# Mutating a helical minibinder against a TetR/AcrR regulator

A proline sits amid the helical surface that forms this site, with leucines and valines nearby and an acidic loop just beyond. The target is a TetR/AcrR family transcriptional regulator from Actinomycetota, and the binder is a two-helix minibinder of 68 residues. None of these binders has been made or tested; all structures and binding outcomes are computed.

Target sequence: MADAASEPRRNGRSTDTHQRIHEVALDLFLQRGFSHTTLQDIADELGLTRAALYYHYRSKDDLIASLIQPAKDAVDAFLDHAQRTDPPARELLEGFFDLNYRHRRIFLALVRDPTGLGSVDAEGWVTELAATAQRLLAGDDPTPDGRIRAVVAINGLSRCATVLPDIPHDELRRRSVDLGLQILEDQR

Starting binder: SMSLAEENFRYTLFEIAAEAYGPVSEEAREKIRAVIRNGGSEEEIEEIRREKKRKNDEIAELIREALQ

Predicted complex (target, then binder):
């Protein structure tokens, strides 16, 4: 820890403060929606002045962009990897589940209040994730049946990963991926 | 807990919103790249951002009305 100075010129308070801001902001966005949450609301919850919060984020859009960036990076990496390697269906479904589950709170906040999409150019990568996964599962020049099966599998898996938090993670992952594979592998 | 109908409506609205915001974002990105390529000023870039925000505010108002 003596070489913490090699960290990009941030002290522990600054990094910890950003994490706290993100956690509080996400909770409020999930509870009230992006449109009904102000920087003042977030500052109040943190015990900060508006000026102190402005020091970290110049606008609500900047805060939302910073909050969503890890999910955007993960989506980009997943799609890049999947498109380059064309993985087996099980691997693709597992990766898709893991991505949606890890970032489920961000995805749910965007579904709760879609005006957040305008803040961060999220619309492209968010909608492209499911569409690309569906296309990769359906393959080149798919039959209508193959396209339908891919849509059902991906959309069902996305919903399982994001809206069933009461089912333990390992059970949910196994059951939903296995079901998605059954849908893809069924006879015509 | 949200009903299946409410959940489907929210996801449908989310997709429509993405289609509305997408062209605005793409246009702004292309304009900013052109300004940078031509040696333009930061002020020109800020004008593009203000126009993007104005268009996004209009879309957001329509979304909020749909959620009423």

In the starting model, binder helix 1 lies across target L110, V111, P114, L117 and V126, while helix 2 reaches target S35, T115 and D121. Mutations always refer to the binder. Each mutant is built from the incumbent, the best design so far, and compared with it.

## 1. F14Y/A17V/R29F

On helix 1, F14 rests against target L110, V111, L117 and V126, A17 meets target P114, and R29 forms a salt bridge with target D121. If these mutations go ahead, the incumbent is predicted to remain the better binder, so the starting design stays.

The mutant has no reliable docked position. A hydroxyl in a nonpolar patch, extra bulk against the proline and a lost charge pair are all plausible costs, inseparable here.

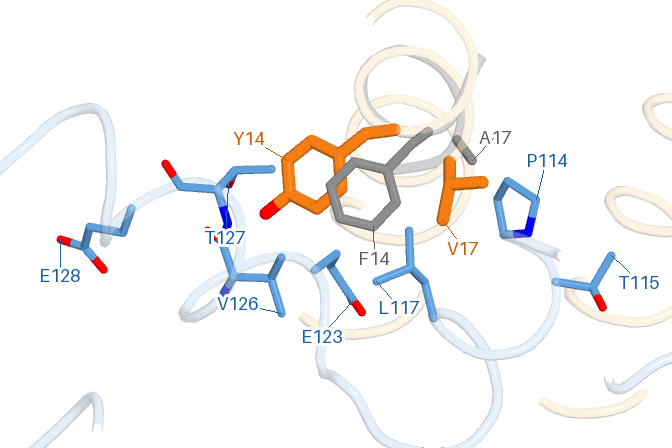
F14Y and A17V laid onto the earlier pose near target P114, L117 and V126, with old side chains gray, new ones orange and target residues blue. Only one of the repeated predictions is pictured each time, with dashes for its possible hydrogen bonds; a bond that most other predictions lack is treated as absent in the text.

## 2. R10D

R10, on helix 1, hydrogen-bonds to the backbone of target R112, although this brings two positive charges close. For R10D, the predicted affinity declines, and arginine is kept.

The model cannot place this mutant with confidence. Aspartate removes the like-charge pairing, but it is short and cannot donate a hydrogen bond, suggesting that the backbone contact outweighs any repulsion.

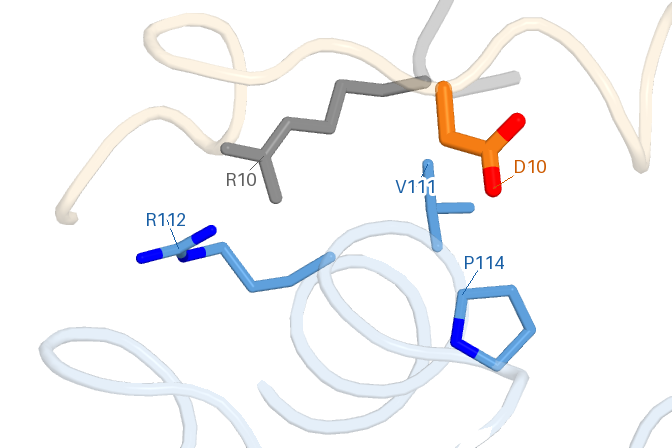
R10D beside target V111, R112 and P114.

## 3. E26K

E26, on helix 1, has no consistent contact with the target. Swapped into the incumbent, E26K boosts predicted binding and is carried forward.

K26 lies against target E123. No salt bridge is seen, but replacing a negative charge with a positive one beside an acidic loop probably improves the electrostatics.

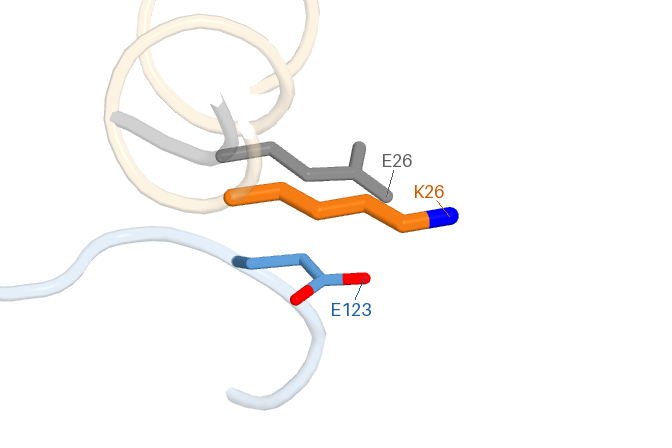
E26K beside target E123.

## 4. M2F/E15M/Q68S

M2, in the N-terminal loop, leans on target R112; E15, on helix 1, grazes target T127; terminal Q68 has no lasting partner. In the prediction, this mutant performs better than the incumbent, and all three mutations are kept.

F2 still meets target R112, M15 settles against target T127, and S68 stays free. Methionine may suit the threonine's methyl group, and an aromatic ring can pair well with arginine, but neither effect is isolated.

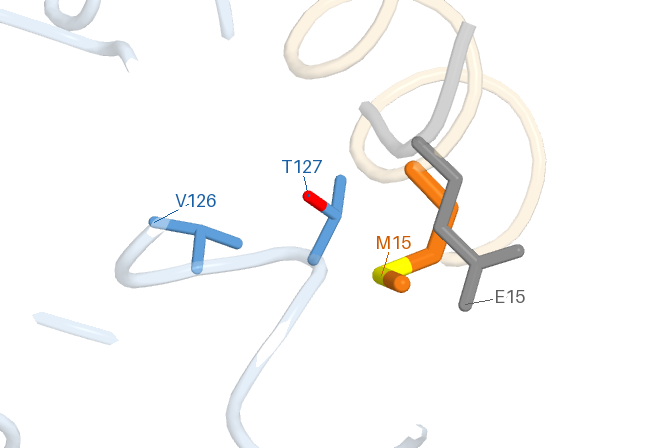
E15M beside target V126 and T127.

## 5. L4W/M15L/R64H

On helix 1, L4 has no regular partner and M15 contacts target T127; R64, on helix 2, brushes target S35 and T115. This mutant is expected to bind about the same, so the incumbent stays.

W4 skims target V163 and L164, and L15 only grazes T127. Binder H64 and E19 gain hydrogen bonds to target S35 and T127 respectively, while binder N8 loses one to target R159. The gains and losses may cancel.

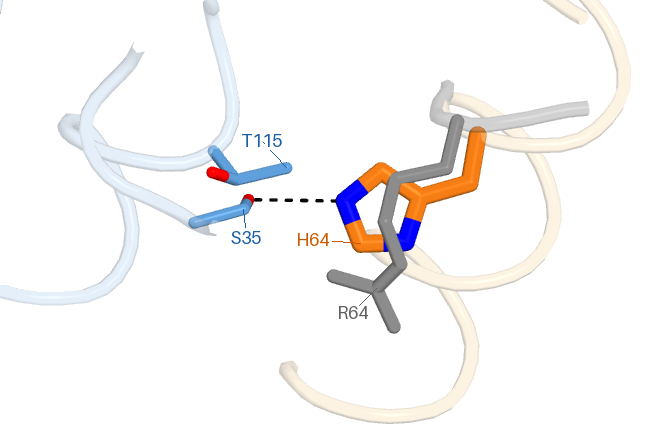
R64H beside target S35 and T115.

## 6. L67W

L67, at the end of helix 2, lightly touches target R112 and P114. The modelled interaction suffers badly with L67W, and leucine stays.

W67 presses against target R112 and D113, so closer contact does not guarantee a better design. The large ring may fit this charged edge poorly, though the contacts alone do not explain the drop.

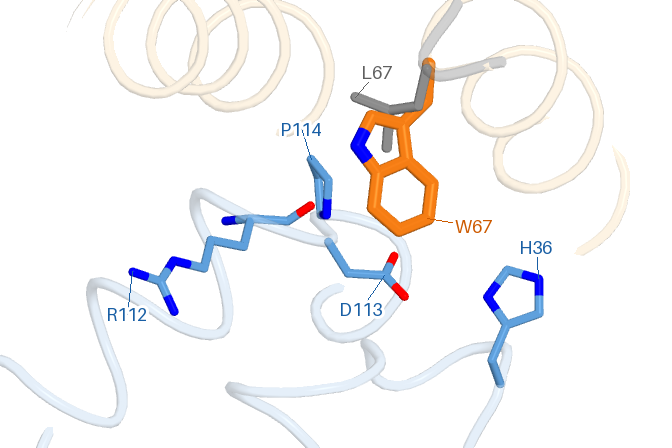
L67W beside target H36, R112, D113 and P114.

## 7. R33E

R33, on helix 1, makes no persistent target contact. With R33E in place, the incumbent is predicted to be matched as a binder, and the mutation is not adopted.

E33 also stays off the target. Binder S25 gains contact with target A122, while binder R29 loses its salt bridge to target D121, apparently an even exchange.

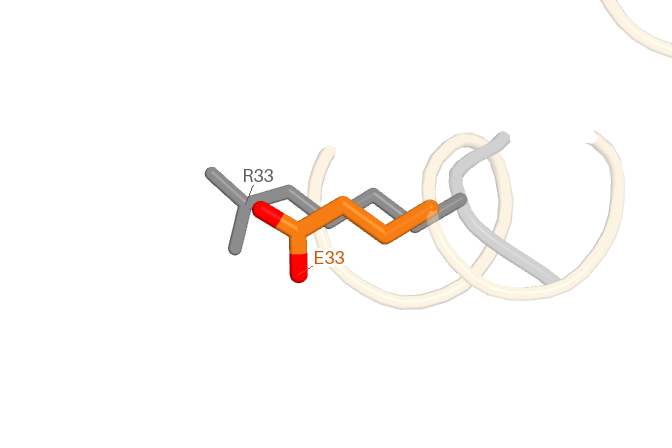
R33E, with no target residue near enough to draw.

## 8. L4K/L13Q/Y21D

On helix 1, L4 is unengaged, L13 brushes target P114, and Y21 covers target T115, L117 and G118. The computed affinity of this mutant falls steeply, and it is discarded.

No dependable binding pose emerges. Exchanging a broad ring for a small carboxylate over leucine and glycine is a likely cost, although the other two mutations may contribute.

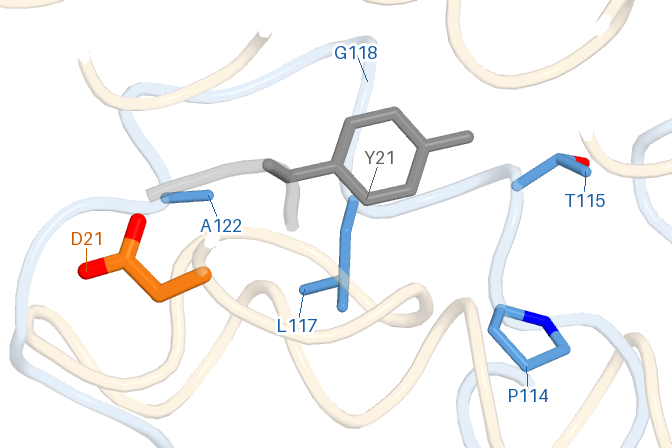
Y21D laid onto the earlier pose near target T115, L117 and G118.

## 9. K52A/R64N/L67N

These helix 2 residues make only glancing contacts: K52 with target V120, R64 with target S35 and T115, and L67 with target R112 and P114. Together, the mutations severely impair predicted binding, and none is kept.

The mutant's placement becomes uncertain. Light contacts may add up, or two asparagines may weaken the helix; the cause is unresolved.

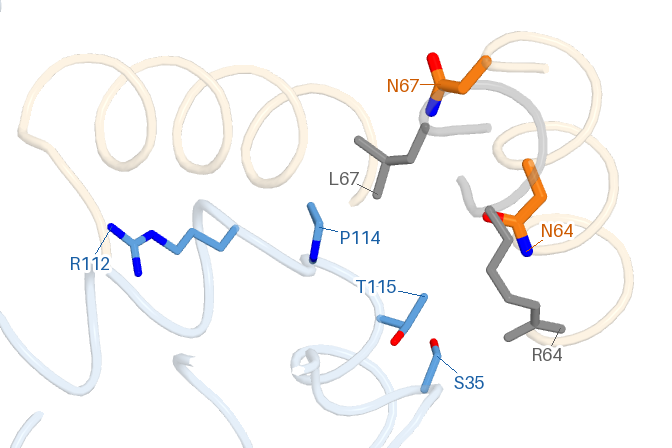
R64N and L67N laid onto the earlier pose near target S35, R112, P114 and T115.

## 10. L4W/E7N/F14W

On helix 1, L4 is free, E7 forms a salt bridge with target R112, and F14 nestles among target L110, V111, P114, L117 and V126. In the calculation, this mutant performs far worse than the incumbent and is dropped.

It does not dock convincingly. L4W also appears in the neutral mutant 5, so suspicion falls on an oversized tryptophan at position 14, the lost salt bridge, or both.

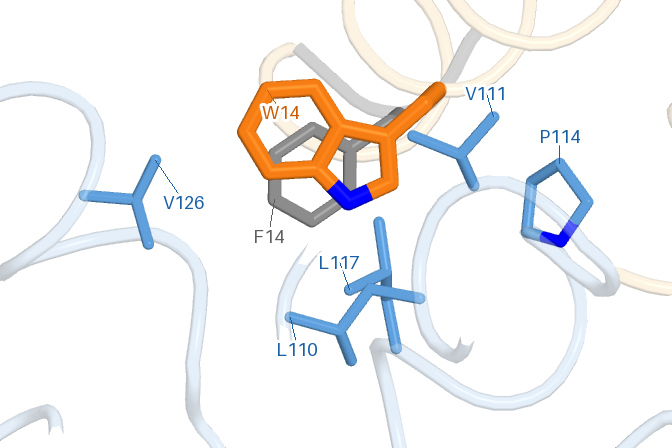
F14W among target L110, V111, P114, L117 and V126.

## 11. F14M

F14 is now changed alone, within the same nonpolar patch. This mutant is predicted to bind about as well as the incumbent, so phenylalanine stays.

M14 keeps target L110, V111, P114 and V126 but loses L117. A flexible hydrophobic chain can apparently stand in for the aromatic ring.

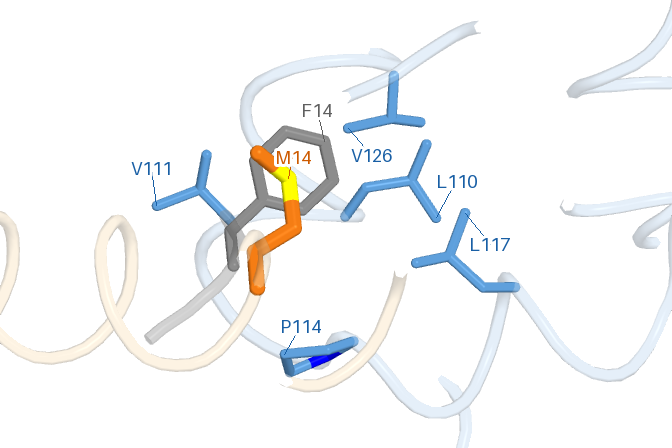
F14M among target L110, V111, P114, L117 and V126.

## 12. Y11L/I16K/P23A

Y11 lies against target V111 and R159, while I16 and P23, also on helix 1, have no stable target contacts. The predicted interaction benefits, and this mutant becomes the incumbent.

L11 touches only target V111, and K16 and A23 remain free. Binder E7 moves its salt bridge from target R112 to R159, binder N8 loses its hydrogen bond to R159, and binder R29 meets target E123. This rearrangement may help, as may removing a mid-helix proline, which lacks a backbone hydrogen-bond donor.

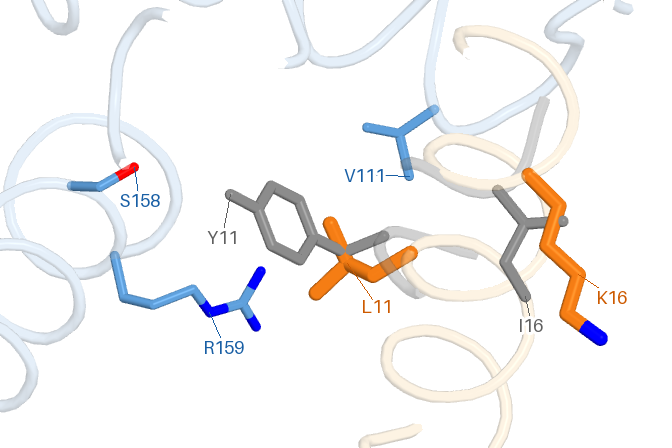
Y11L and I16K with target V111, S158 and R159.

## 13. L11Y/E19D/K52R

On helix 1, L11 contacts target V111 and E19 grazes target T127; K52, on helix 2, brushes target V120. If these mutations go ahead, the incumbent is predicted to be the far better binder, so it stays.

Y11 regains target R159, D19 still grazes T127, and R52 finds no steady partner. Binder A18 and R29 lose their packing against target V126 and E123 respectively. Helix 1 may sit less snugly, but no single mutation can be blamed.

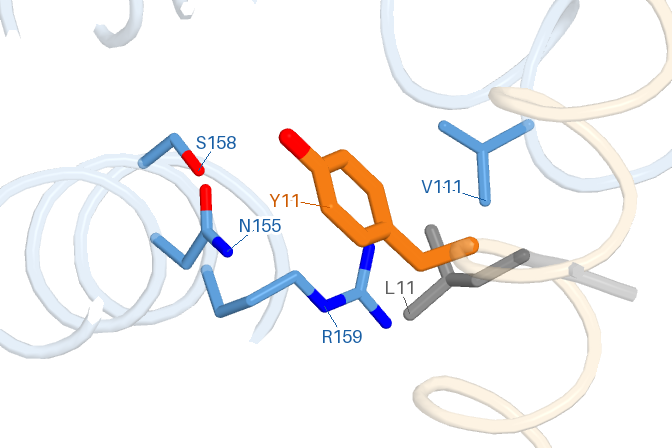
L11Y beside target V111, N155, S158 and R159.

## 14. E58A

E58, on helix 2, does not consistently reach the target. For E58A, the predicted affinity holds steady, and the incumbent is retained.

A58 is equally uninvolved, which probably explains the tolerance. Binder R29 loses its packing against target E123 at no evident cost.

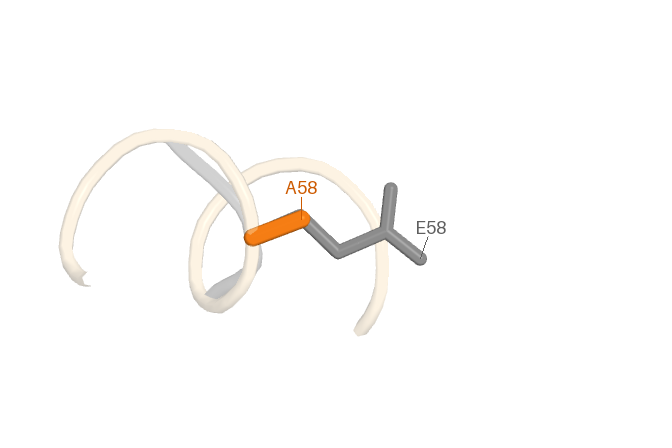
E58A, with no target residue near enough to draw.

## 15. E7Q/S25N/R33E/L62A

On helix 1, E7 forms a salt bridge with target R159, while S25 touches target D121 and hydrogen-bonds to the backbone of target A122. R33 and, on helix 2, L62 lack regular partners. Swapped into the incumbent, the set boosts predicted binding, and all four are carried forward.

Q7 hydrogen-bonds to target R159, N25 keeps the backbone bond, and E33 and A62 stay free. Binder K52 replaces R29 as the salt-bridge partner of target D121, while binder A17 and Y21 lose target P114 and T115 respectively. The altered grip on the acidic loop may help. R33E was neutral alone in an earlier background, so it is unlikely to be the sole cause.

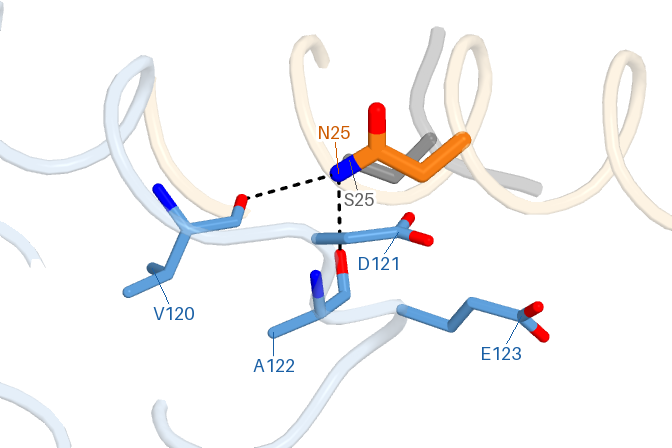
S25N beside target V120, D121, A122 and E123.

## 16. Q7S/F14L/Y21H

Along helix 1, Q7 bonds to target R159, F14 sits among target L110, V111, L117 and V126, and Y21 covers target L117 and G118. In the model, this mutant performs far worse than the incumbent and is set aside.

S7 loses its partner, L14 trades target V126 for P114, and H21 keeps both neighbours. Serine is probably too short, and the other two smaller side chains may fill their places less completely.

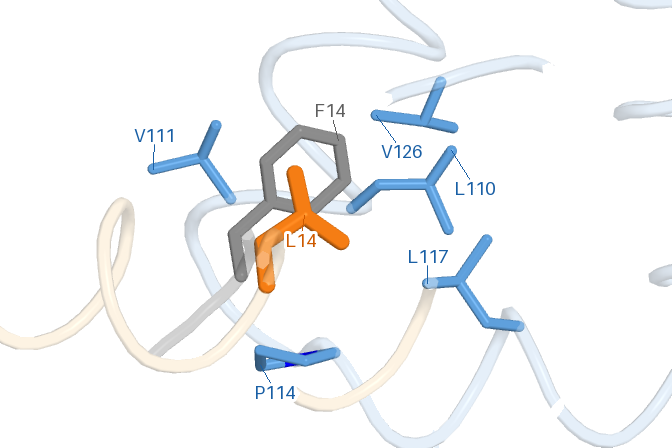
F14L among target L110, V111, P114, L117 and V126.

## 17. Y21L

Y21, lying over target L117 and G118, is changed alone. This mutant is expected to bind far worse, and tyrosine stays.

The model no longer settles on a trustworthy pose. Hydrophobicity alone seems insufficient: glycine leaves the target backbone exposed, and a broad ring probably covers it better than branched leucine does.

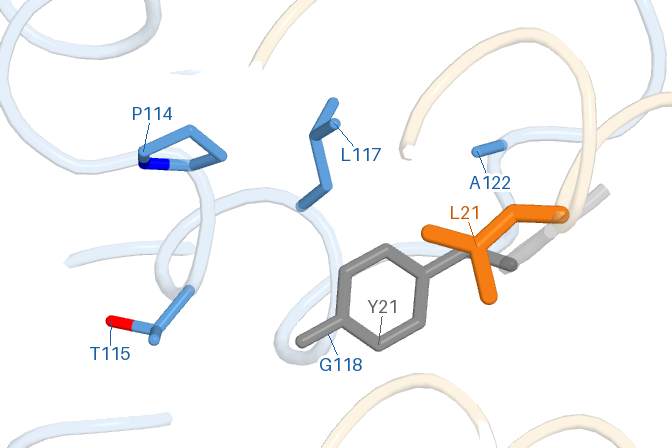
Y21L near target T115, L117 and G118.

## 18. K52N

K52, on helix 2, forms a salt bridge with target D121. The predicted interaction suffers greatly with K52N, and lysine is kept.

N52 loses hold of the target. Binder R29 resumes the bridge to target D121 and binder Y21 regains target T115, but binder N25 loses its bond to target A122 and binder R64 its packing against target S35. Lysine's reach and charge may hold an arrangement that R29 cannot restore.

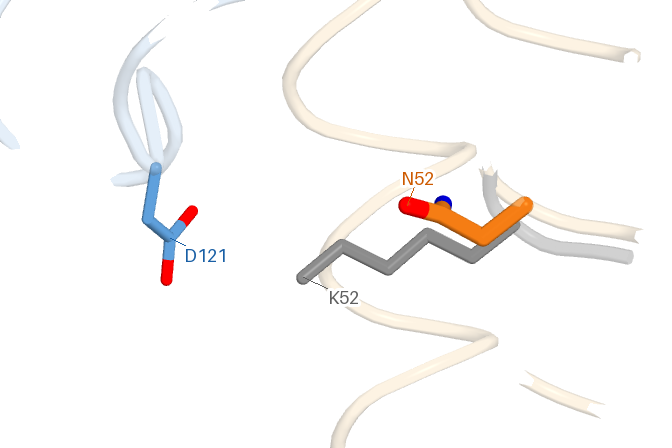
K52N beside target D121.

## The final design

The best design is mutant 15, predicted to bind far better than the start, with a confidently modelled interface. It carries M2F/E7Q/Y11L/E15M/I16K/P23A/S25N/E26K/R33E/L62A/Q68S.

Final binder: SFSLAEQNFRLTLFMKAAEAYGAVNKEAREKIEAVIRNGGSEEEIEEIRREKKRKNDEIAEAIREALS

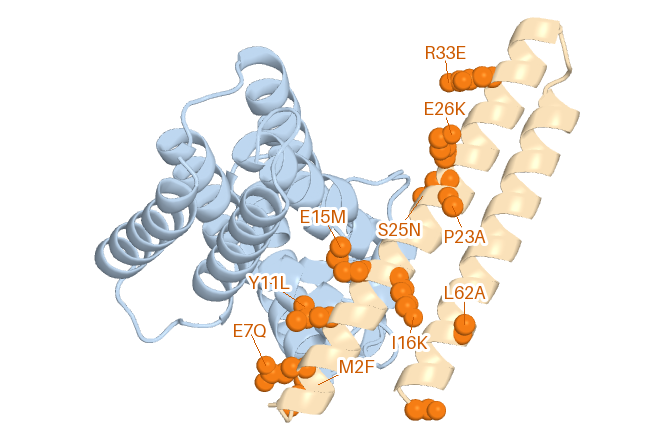
The final complex, with the target pale blue, the binder pale orange and side chains that differ from the start as orange spheres.

## What this target wants

The predictions favor a nonpolar centre on binder helix 1. Position 14 takes phenylalanine or methionine against target L110, V111 and V126, and position 21 prefers tyrosine over target L117 and G118. Binder L13, A60 and I63 extend this surface across target P114 and T115.

At the acidic loop, the models favor positive side chains: binder K52 against target D121, and binder K26 and R29 against target E123, with binder N25 bonding to the loop backbone. Further along, binder R10 bonds to the backbone of target R112 and binder Q7 to target R159. Binder F2, Q7, L11, M15, A23 and N25 all arrive in favorable groups, so their individual value is uncertain.

The predictions argue most directly against aspartate at binder position 10, leucine at 21, asparagine at 52 and tryptophan at 67. Tyrosine, tryptophan or leucine at 14, aspartate or histidine at 21, and alanine or arginine at 52 are also suspect, though each appears only alongside other mutations. Positions 33 and 58, off the interface, tolerate the changes tried.